# Antibody variants against the flagellar protein FliT

The target is the flagellar protein FliT from Marinomonas: MFDMSHLTELSATLEQSVIEKDIEKIQLLCEENDRFILTIQPLENPVDNGKVKRFILLHQAATQLIRDVHAEMQKQLYQTNKTRKGVSKYKGVKNAE

The starting antibody Fv, numbered sequentially along its heavy (H:) and light (L:) chains: VH: QVQLQESGPGLVKPSETLSLTCTVSGFSIKYYDWHWVRQAPGKGLEWLGVITSLGNTNYNTPFTSRLTISVDTSKNQFSLKLSSVTAADTAVYYCARADVLYLAHWGQGTLVTVSS VL: EIVLTQSPDFQSVTPKEKVTITCRASQSVVEFLHWYQQKPDQSPKLLIKHASESMSGIPSRFSGSGSGTDFTLTINSLEAEDAATYYCQQSDSYPYTFGQGTKLEIK

Predicted starting complex, target first:
């Protein structure tokens, strides 16, 4: 069964984290909420279904933000590695490409 | 702090294309949805359309044949093109960022006059 | 498309009075209804998101309520600086739509 008070808390926390761009917190919340999302079922109350819709849309936006940030970080690490000769030789770093 | 600034010509001749650019600073344009809204003198707000972080567009029904919204991620800008303008397109044009479902950040607006 | 009808269109009010503005949607928008304030020659400013959630920095005299089709913006003790046009906006579905606006003036 779905806990609406828990959903409301998750939505508020996730929204604030997205606004603040707290990437580590967003990633943790998204990983925890992926399992929770699989338990979501249609509800009879239209207001509760609206809150579920809000949470799903917010989670999708947060997930996309995480993917875009990770892609940008990999690009920056690639540029840093190009300017640091020889260092990655023994560290097994696959930062570029 | 997210900041938005509209730029473009203030005067456009009838039948030509109105072209505006919104320059975004303080945040990457890639992460959110970006909207255009306009307001004719003395009138209410009219939503024109959106381009999403995934590049999908949705335009208000009266504008589907004339409106193009696009993104240039290398310049951190998004733009509006409205073709075949008439005097009815005279308005203040605003760019805005949605924080998911609400327009939390707005540009200053720029007046575009359509006149001979 | 979802039509939002505001009431009243215009109201002249005395400072310190309570003001109520309504927004009625042509179909349920659940909680996806937001309120904006626009002062002359300025950009709209978001006051209330999701029917009742105040934005950071908004004076506590502003509050929102409602869900579904009937929504209310309340200003509990009007200040002179609150003279502005107020808009509701729905984001339940595209196209996003605004109400026609409610202009408040000070007597």
């Amino acid at each position: 069964m779905f806990d609406m008070s828990h959903l409301t808390e998750l939505s508020a926390t996730l929204e604030q984290s997205v606004i603040e761009k707290d990437i580590e917190k967003i990633q943790l919340l998204c990983e925890e909420n992926d399992r929770f999302i699989l338990t979501i079922q249609p509800l009879e109350n239209p207001v509760d279904n609206g809150k579920v819709k809000r949470f799903i849309l917010l989670h999708q936006a947060a997930t996309q933000l995480i993917r875009d940030v990770h892609a940008e970080m990999q690009k920056q690490l690639y540029q840093t590695n190009k300017t640091r000769k020889g260092v990655s030789k023994y560290k097994g770093v696959k930062n570029a490409e | 702090q997210v900041q938005l600034q509209e730029s473009g010509p203030g005067l456009v001749k009838p039948s030509e294309t109105l072209s505006l650019t919104c320059t975004v600073s303080g945040f990457s344009i890639k992460y959110y949805d970006w909207h255009w809204v306009r307001q004719a003198p003395g009138k209410g707000l009219e939503w024109l359309g959106v381009i999403t972080s995934l590049g999908n567009t949705n335009y208000n029904t009266p504008f589907t044949s004339r409106l193009t919204i696009s993104v240039d991620t290398s310049k951190n800008q998004f733009s509006l093109k409205l073709s075949s303008v008439t005097a009815a397109d005279t308005a203040v044009y605003y760019c805005a960022r949605a924080d998911v479902l609400y327009l939390a950040h707005w540009g200053q607006g720029t007046l575009v006059t359509v006149s001979s | 498309e979802i039509v939002l009808t505001q009431s009243p269109d215009f109201q002249s009010v005395t400072p310190k009075e309570k003001v109520t503005i309504t927004c009625r949607a042509s179909q349920s928008v659940v909680e996806f209804l937001h309120w904006y304030q626009q002062k002359p020659d300025q950009s709209p400013k978001l006051l209330i998101k999701h029917a009742s959630e105040s934005m950071s920095g908004i004076p506590s005299r502003f509050s929102g309520s409602g869900s579904g089709t009937d929504f209310t913006l309340t200003i509990n003790s009007l200040e002179a600086e609150d003279a502005a046009t107020y808009y509701c906006q729905q984001s339940d579905s595209y196209p996003y739509t605004f109400g026609q606006g409610t202009k408040l003036e000070i007597k």

All structures and outcomes here are computed predictions, and none has been confirmed by experiment.

## The heavy chain's first two loops

What does H:Y32E do in CDR-H1, given a starting design that has no reliable pose on the target?

Result: The change is expected to help and becomes the baseline, the best design so far. H:E32 forms a salt bridge with target K21, a charge pair that probably helps settle the antibody in place.

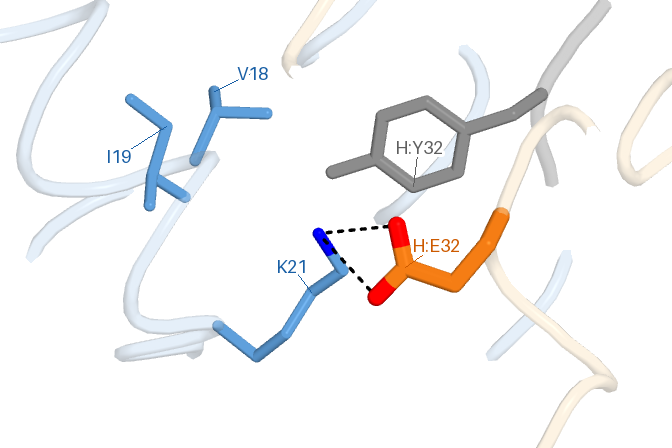
H:Y32E beside target V18, I19 and K21, with the old side chain gray, the new one orange and target residues blue. Throughout, dashed lines are the polar contacts of just the one model drawn; some don't hold up in repeat predictions, and the text doesn't count them.

In CDR-H2, H:L54 rests against target Q64. How does H:L54R compare?

Result: It is favored by the calculation and joins the baseline. The arginine keeps the Q64 contact and adds a salt bridge with target D68, the likely source of the gain.

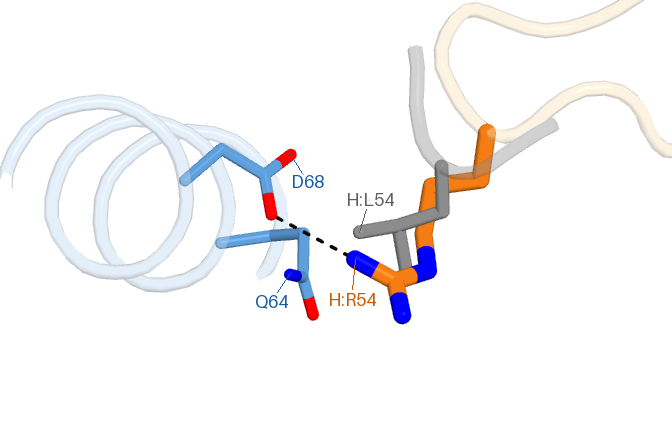
H:L54R with target Q64 and D68.

## Around the target helix from G50 to L58

L:E31 in CDR-L1 lies against target K51 and R54 and forms salt bridges with both. What follows from L:E31T?

Result: The change is predicted to be very harmful, and the baseline stands. The antibody can no longer be placed with confidence, which suggests that a short, neutral threonine cannot replace an acid at this basic patch.

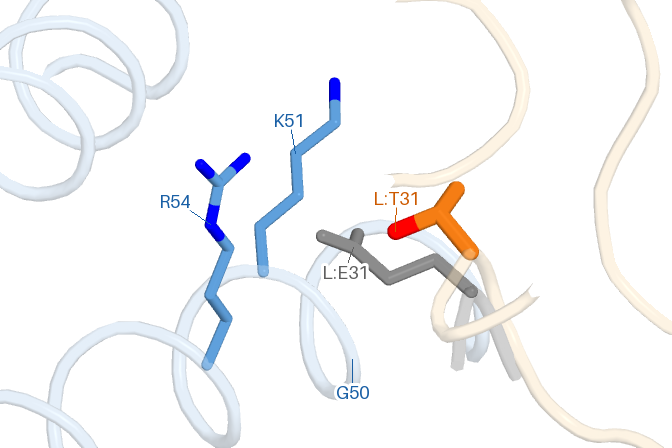
L:E31T with target G50, K51 and R54.

H:L101 in CDR-H3 only grazes target L57. What is the effect of H:L101F?

Result: This candidate is superior by the score and becomes the baseline. The phenylalanine packs against both target L57 and L58, so its larger ring probably covers hydrophobic surface that leucine leaves open.

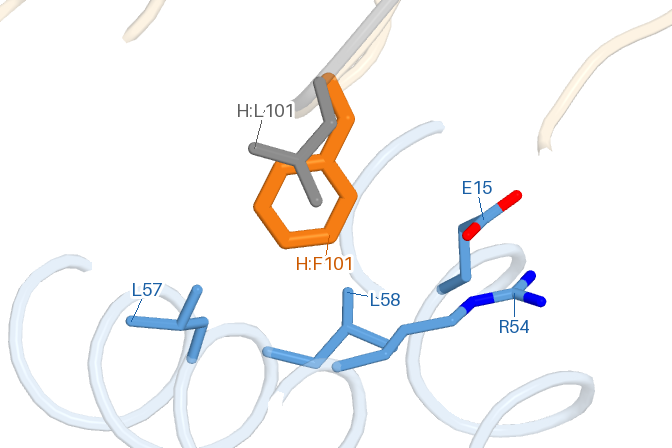
H:L101F with target E15, R54, L57 and L58.

H:E32 pairs with target K21, and L:V30 in CDR-L1 sits against target G50. What if H:E32W and L:V30R are made together?

Result: The pair is strongly disfavored by the calculation and is dropped. H:W32 touches target V18, I19 and K21 but gives up the salt bridge, while L:R30 contacts target G50 and K53, bringing two positive charges close. Either change, or both, could be responsible.

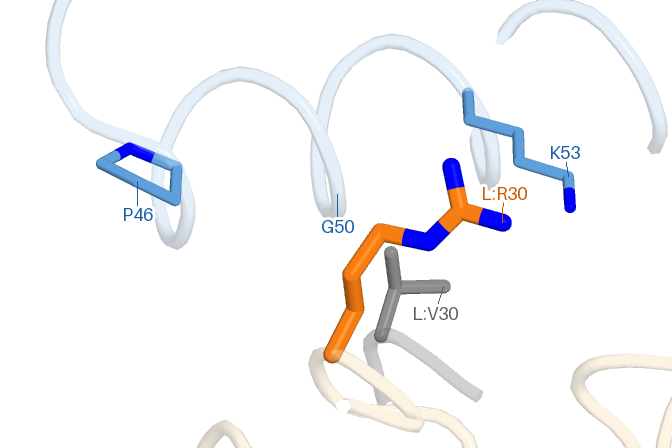
L:V30R with target P46, G50 and K53.

The ring of L:F32 in CDR-L1 lies across target K53, R54 and L57. How does L:F32E fare?

Result: It is expected to hurt, so phenylalanine stays. The glutamate touches only R54, and neighboring L:E31 loses its packing and salt bridge with that arginine, although H:F101 gains contact there. Even beside basic residues, this position seems to need broad packing more than another charge.

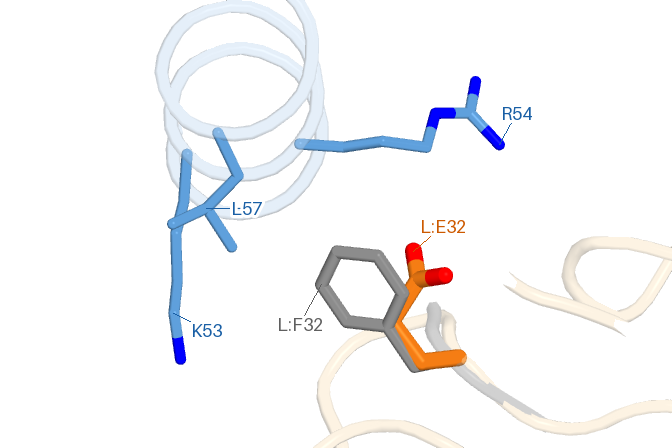
L:F32E with target K53, R54 and L57.

## CDR-L2 and the heavy-chain loops

L:E53 in CDR-L2 forms a salt bridge with target R54. Does shortening it through L:E53D matter?

Result: The candidate is inferior by the score and is set aside. Aspartate still bridges to R54, so the contacts do not explain the loss. Its shorter reach may give a poorer geometry.

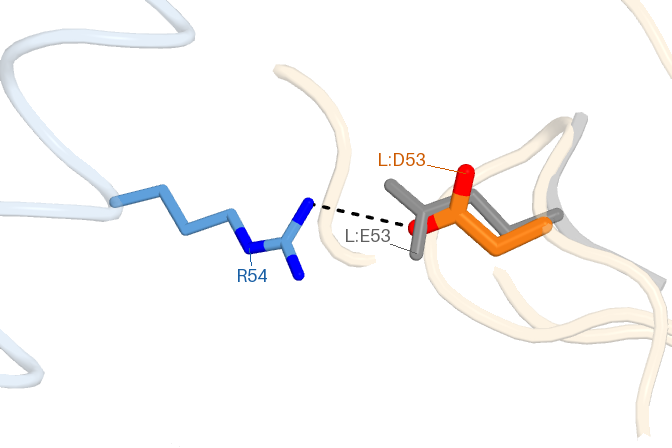
L:E53D with target R54.

H:R97 in CDR-H3 just brushes target I19, while L:E53 pairs with target R54. What comes of combining H:R97W and L:E53Q?

Result: The combination is predicted to be very harmful, and neither change is kept. No dependable pose emerges. A bulky ring at the base of CDR-H3 and the loss of an acid are both plausible causes, which this candidate cannot separate.

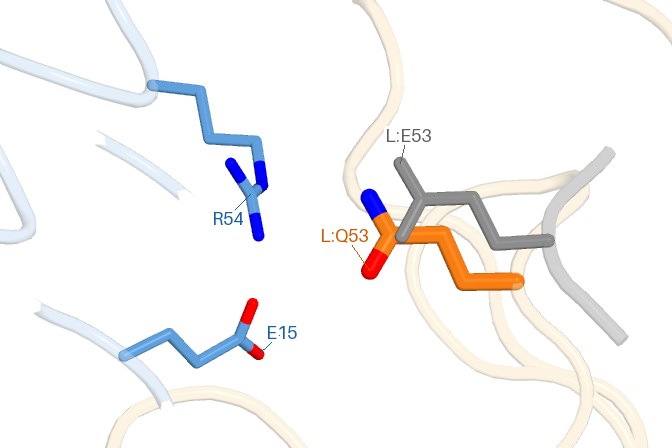
L:E53Q with target E15 and R54.

H:D99 in CDR-H3 leans on target I19. What happens with its neutral counterpart, H:D99N?

Result: The calculation disfavors it, and aspartate remains. The I19 contact survives and H:F101 reaches target R54, but H:V100 loses target V18 and H:R97 now sits near the like charge of target K21. The aspartate may help balance these positive charges and hold the loop's shape.

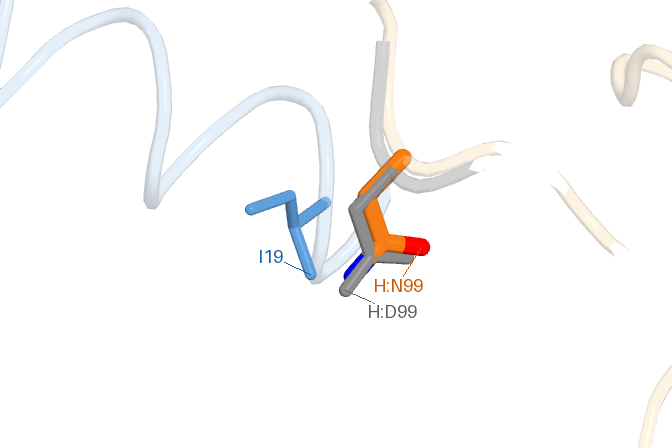
H:D99N with target I19.

What does L:E53Q do alone, replacing the glutamate that bridges to target R54?

Result: It is expected to hurt badly and is not carried forward. Glutamine makes only marginal contact with R54, and L:E31 stops packing against that residue. Since glutamine is about the size of glutamate, the missing charge is the likely cause. This change could by itself account for the earlier loss alongside H:R97W.

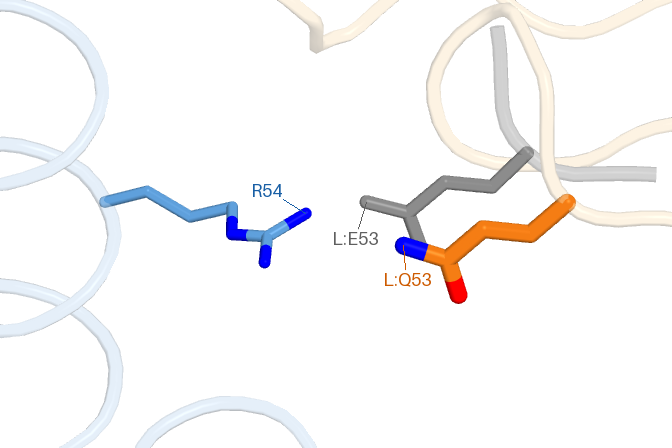
L:E53Q with target R54.

H:E32 bridges to target K21, and H:F101 covers target L57 and L58. How do H:E32Q and H:F101H perform together?

Result: The candidate is far inferior by the score, leaving the baseline as it is. H:Q32 hardly reaches K21, and H:H101 has no consistent target contact. H:V100, L:E31 and L:F32 also lose their packing with target V18, K51 and L57, respectively. Removing a charge pair and a hydrophobic contact together appears to loosen the wider interface, though the share of each is unknown.

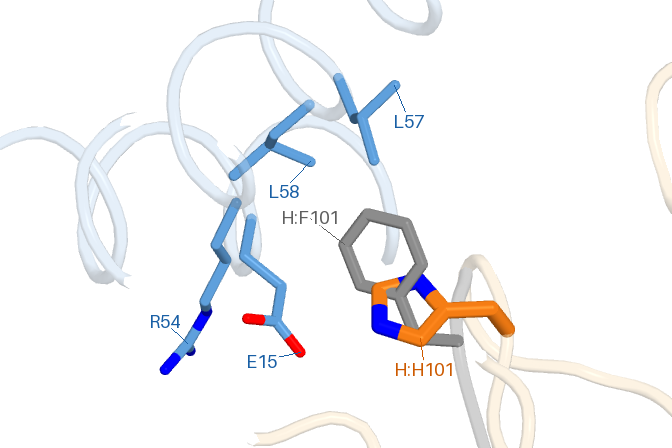
H:F101H with target E15, R54, L57 and L58.

What if L:E53, the CDR-L2 salt-bridge partner of target R54, takes the opposite charge through L:E53R?

Result: The calculation strongly disfavors the change, and glutamate stays. L:R53 puts a positive charge beside target R54, and L:E31 again loses its packing there. Repulsion probably replaces attraction, consistent with both acids ranking above the neutral and basic options.

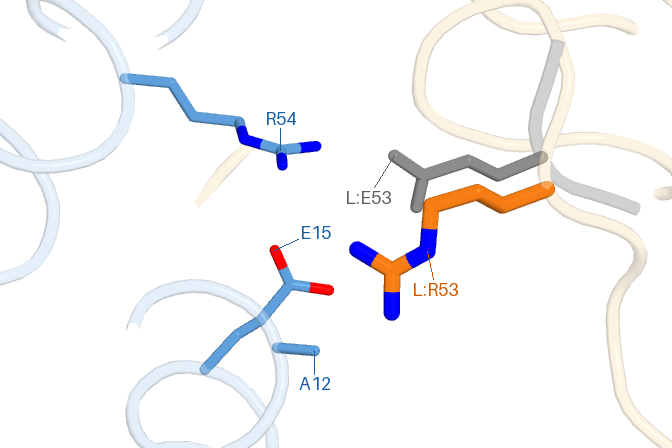
L:E53R with target A12, E15 and R54.

H:F101 packs against target L57 and L58. Where does H:F101N rank?

Result: It is predicted to be harmful and is not adopted. Asparagine keeps L57 but loses L58, and H:V100 comes away from target V18. A small polar side chain seems a poor match for two leucines.

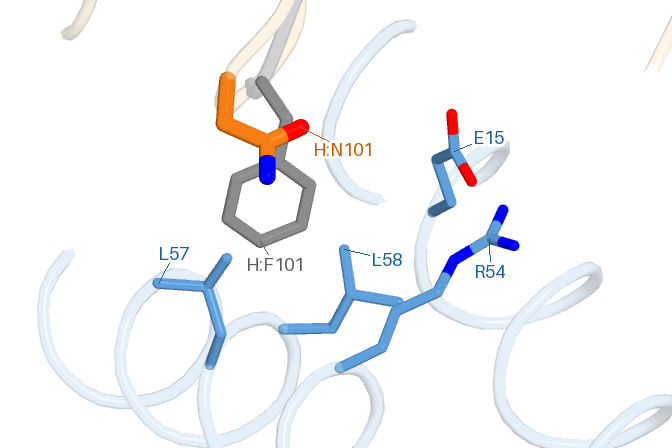
H:F101N with target E15, R54, L57 and L58.

H:R54 touches target Q64 and forms a salt bridge with target D68. What does H:R54Y bring?

Result: This candidate is inferior by the score, so arginine is retained. Like the original leucine, tyrosine contacts Q64 without pairing with D68, which supports the idea that charge is arginine's advantage.

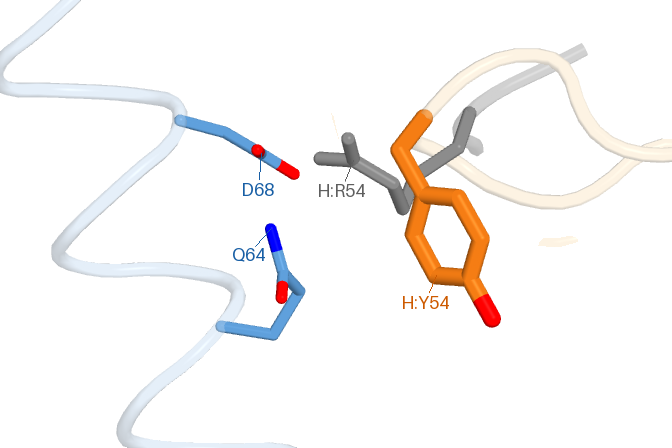
H:R54Y with target Q64 and D68.

## CDR-H3 and CDR-L1 along the target helix

H:F101 rests on target L57 and L58, while L:E31 in the current baseline touches target K51 and R54 and bridges to the latter. What is the joint effect of H:F101W and L:E31D?

Result: The pair is expected to help, and both changes enter the baseline. Tryptophan spans target R54 as well as both leucines. L:D31 keeps the packing and salt bridge with R54 but not the K51 contact. Elsewhere, H:V100 loses target V18, L:F32 loses target K53, and L:K49 is no longer near the like charge of target R54. The larger ring may outweigh the lost contacts, but neither change is tested alone.

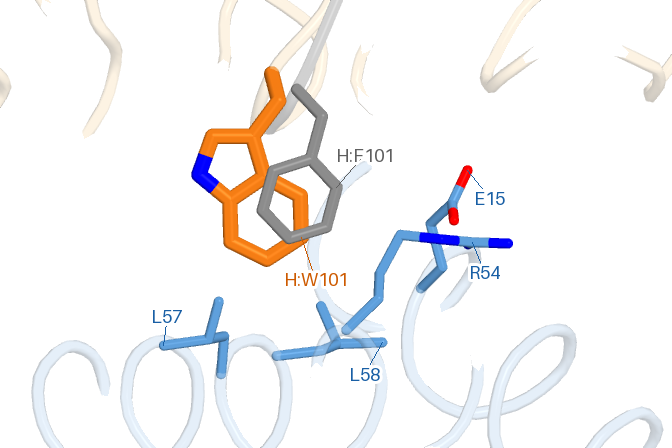
H:F101W with target E15, R54, L57 and L58.

L:V30 sits against target G50. What difference does L:V30S make?

Result: It is predicted to be harmless but no real improvement, so the baseline keeps valine. Serine trades the G50 contact for a hydrogen bond to target K53. L:D92 gains a salt bridge with that lysine, and L:S67 meets target V47. The new contacts may only offset the lost packing and the cost of removing water from polar groups.

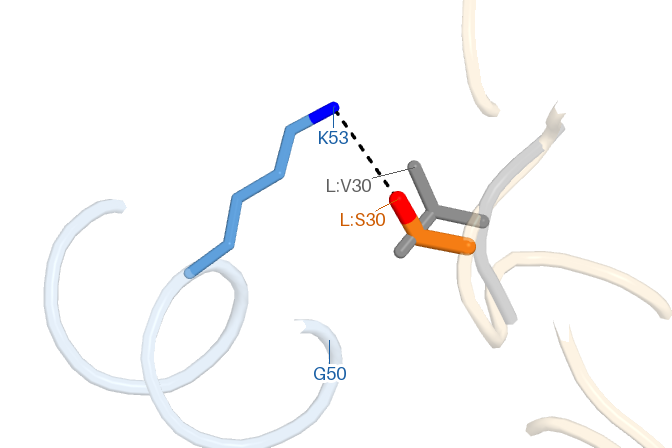
L:V30S with target G50 and K53.

## The whole interface

The best design carries H:Y32E, H:L54R, H:L101W and L:E31D. It is far superior to the start by the score, and its interface is predicted with confidence.

Its sequence is: VH: QVQLQESGPGLVKPSETLSLTCTVSGFSIKYEDWHWVRQAPGKGLEWLGVITSRGNTNYNTPFTSRLTISVDTSKNQFSLKLSSVTAADTAVYYCARADVWYLAHWGQGTLVTVSS VL: EIVLTQSPDFQSVTPKEKVTITCRASQSVVDFLHWYQQKPDQSPKLLIKHASESMSGIPSRFSGSGSGTDFTLTINSLEAEDAATYYCQQSDSYPYTFGQGTKLEIK

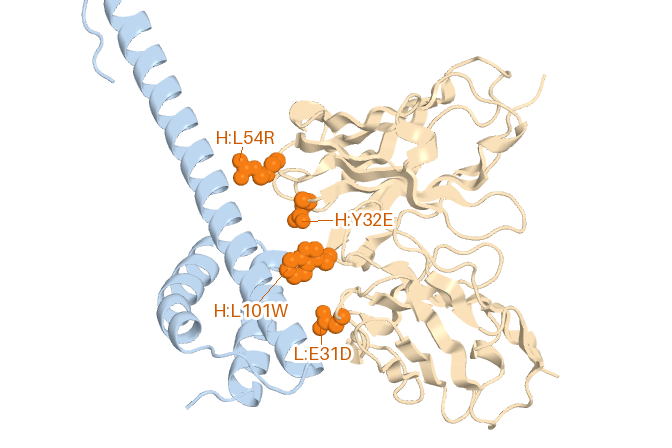
The final complex, with the target pale blue, the antibody pale orange and the side chains that differ from the start as orange spheres.

What does this target want from a binder?

The predictions favor matched charges at several sites. Target R54 is best met by two acids: one at L:31, and one at L:53, where glutamate outranks aspartate. Target K21 suits a glutamate at H:32, and target D68 an arginine at H:54.

They also favor aromatic packing along the target helix, with a large hydrophobic ring at H:101 over L57 and L58, and phenylalanine at L:32 over R54 and L57. Aspartate is preferred to asparagine at H:99, beside target I19, while L:30 accepts valine or serine.

Other modelled contacts come from positions that are never varied. H:Y31 lies against target K21, L65, D68 and V69, H:K30 pairs with target E72, and H:Y102 and L:K49 engage target E15. H:V100 and L:H50 touch target L58 and R54, respectively.

The predictions argue against neutralizing the acids that face target R54, placing a positive charge at L:53, or exchanging the rings at H:101 and L:32 for smaller polar side chains. Extra contacts alone do not ensure stronger predicted binding.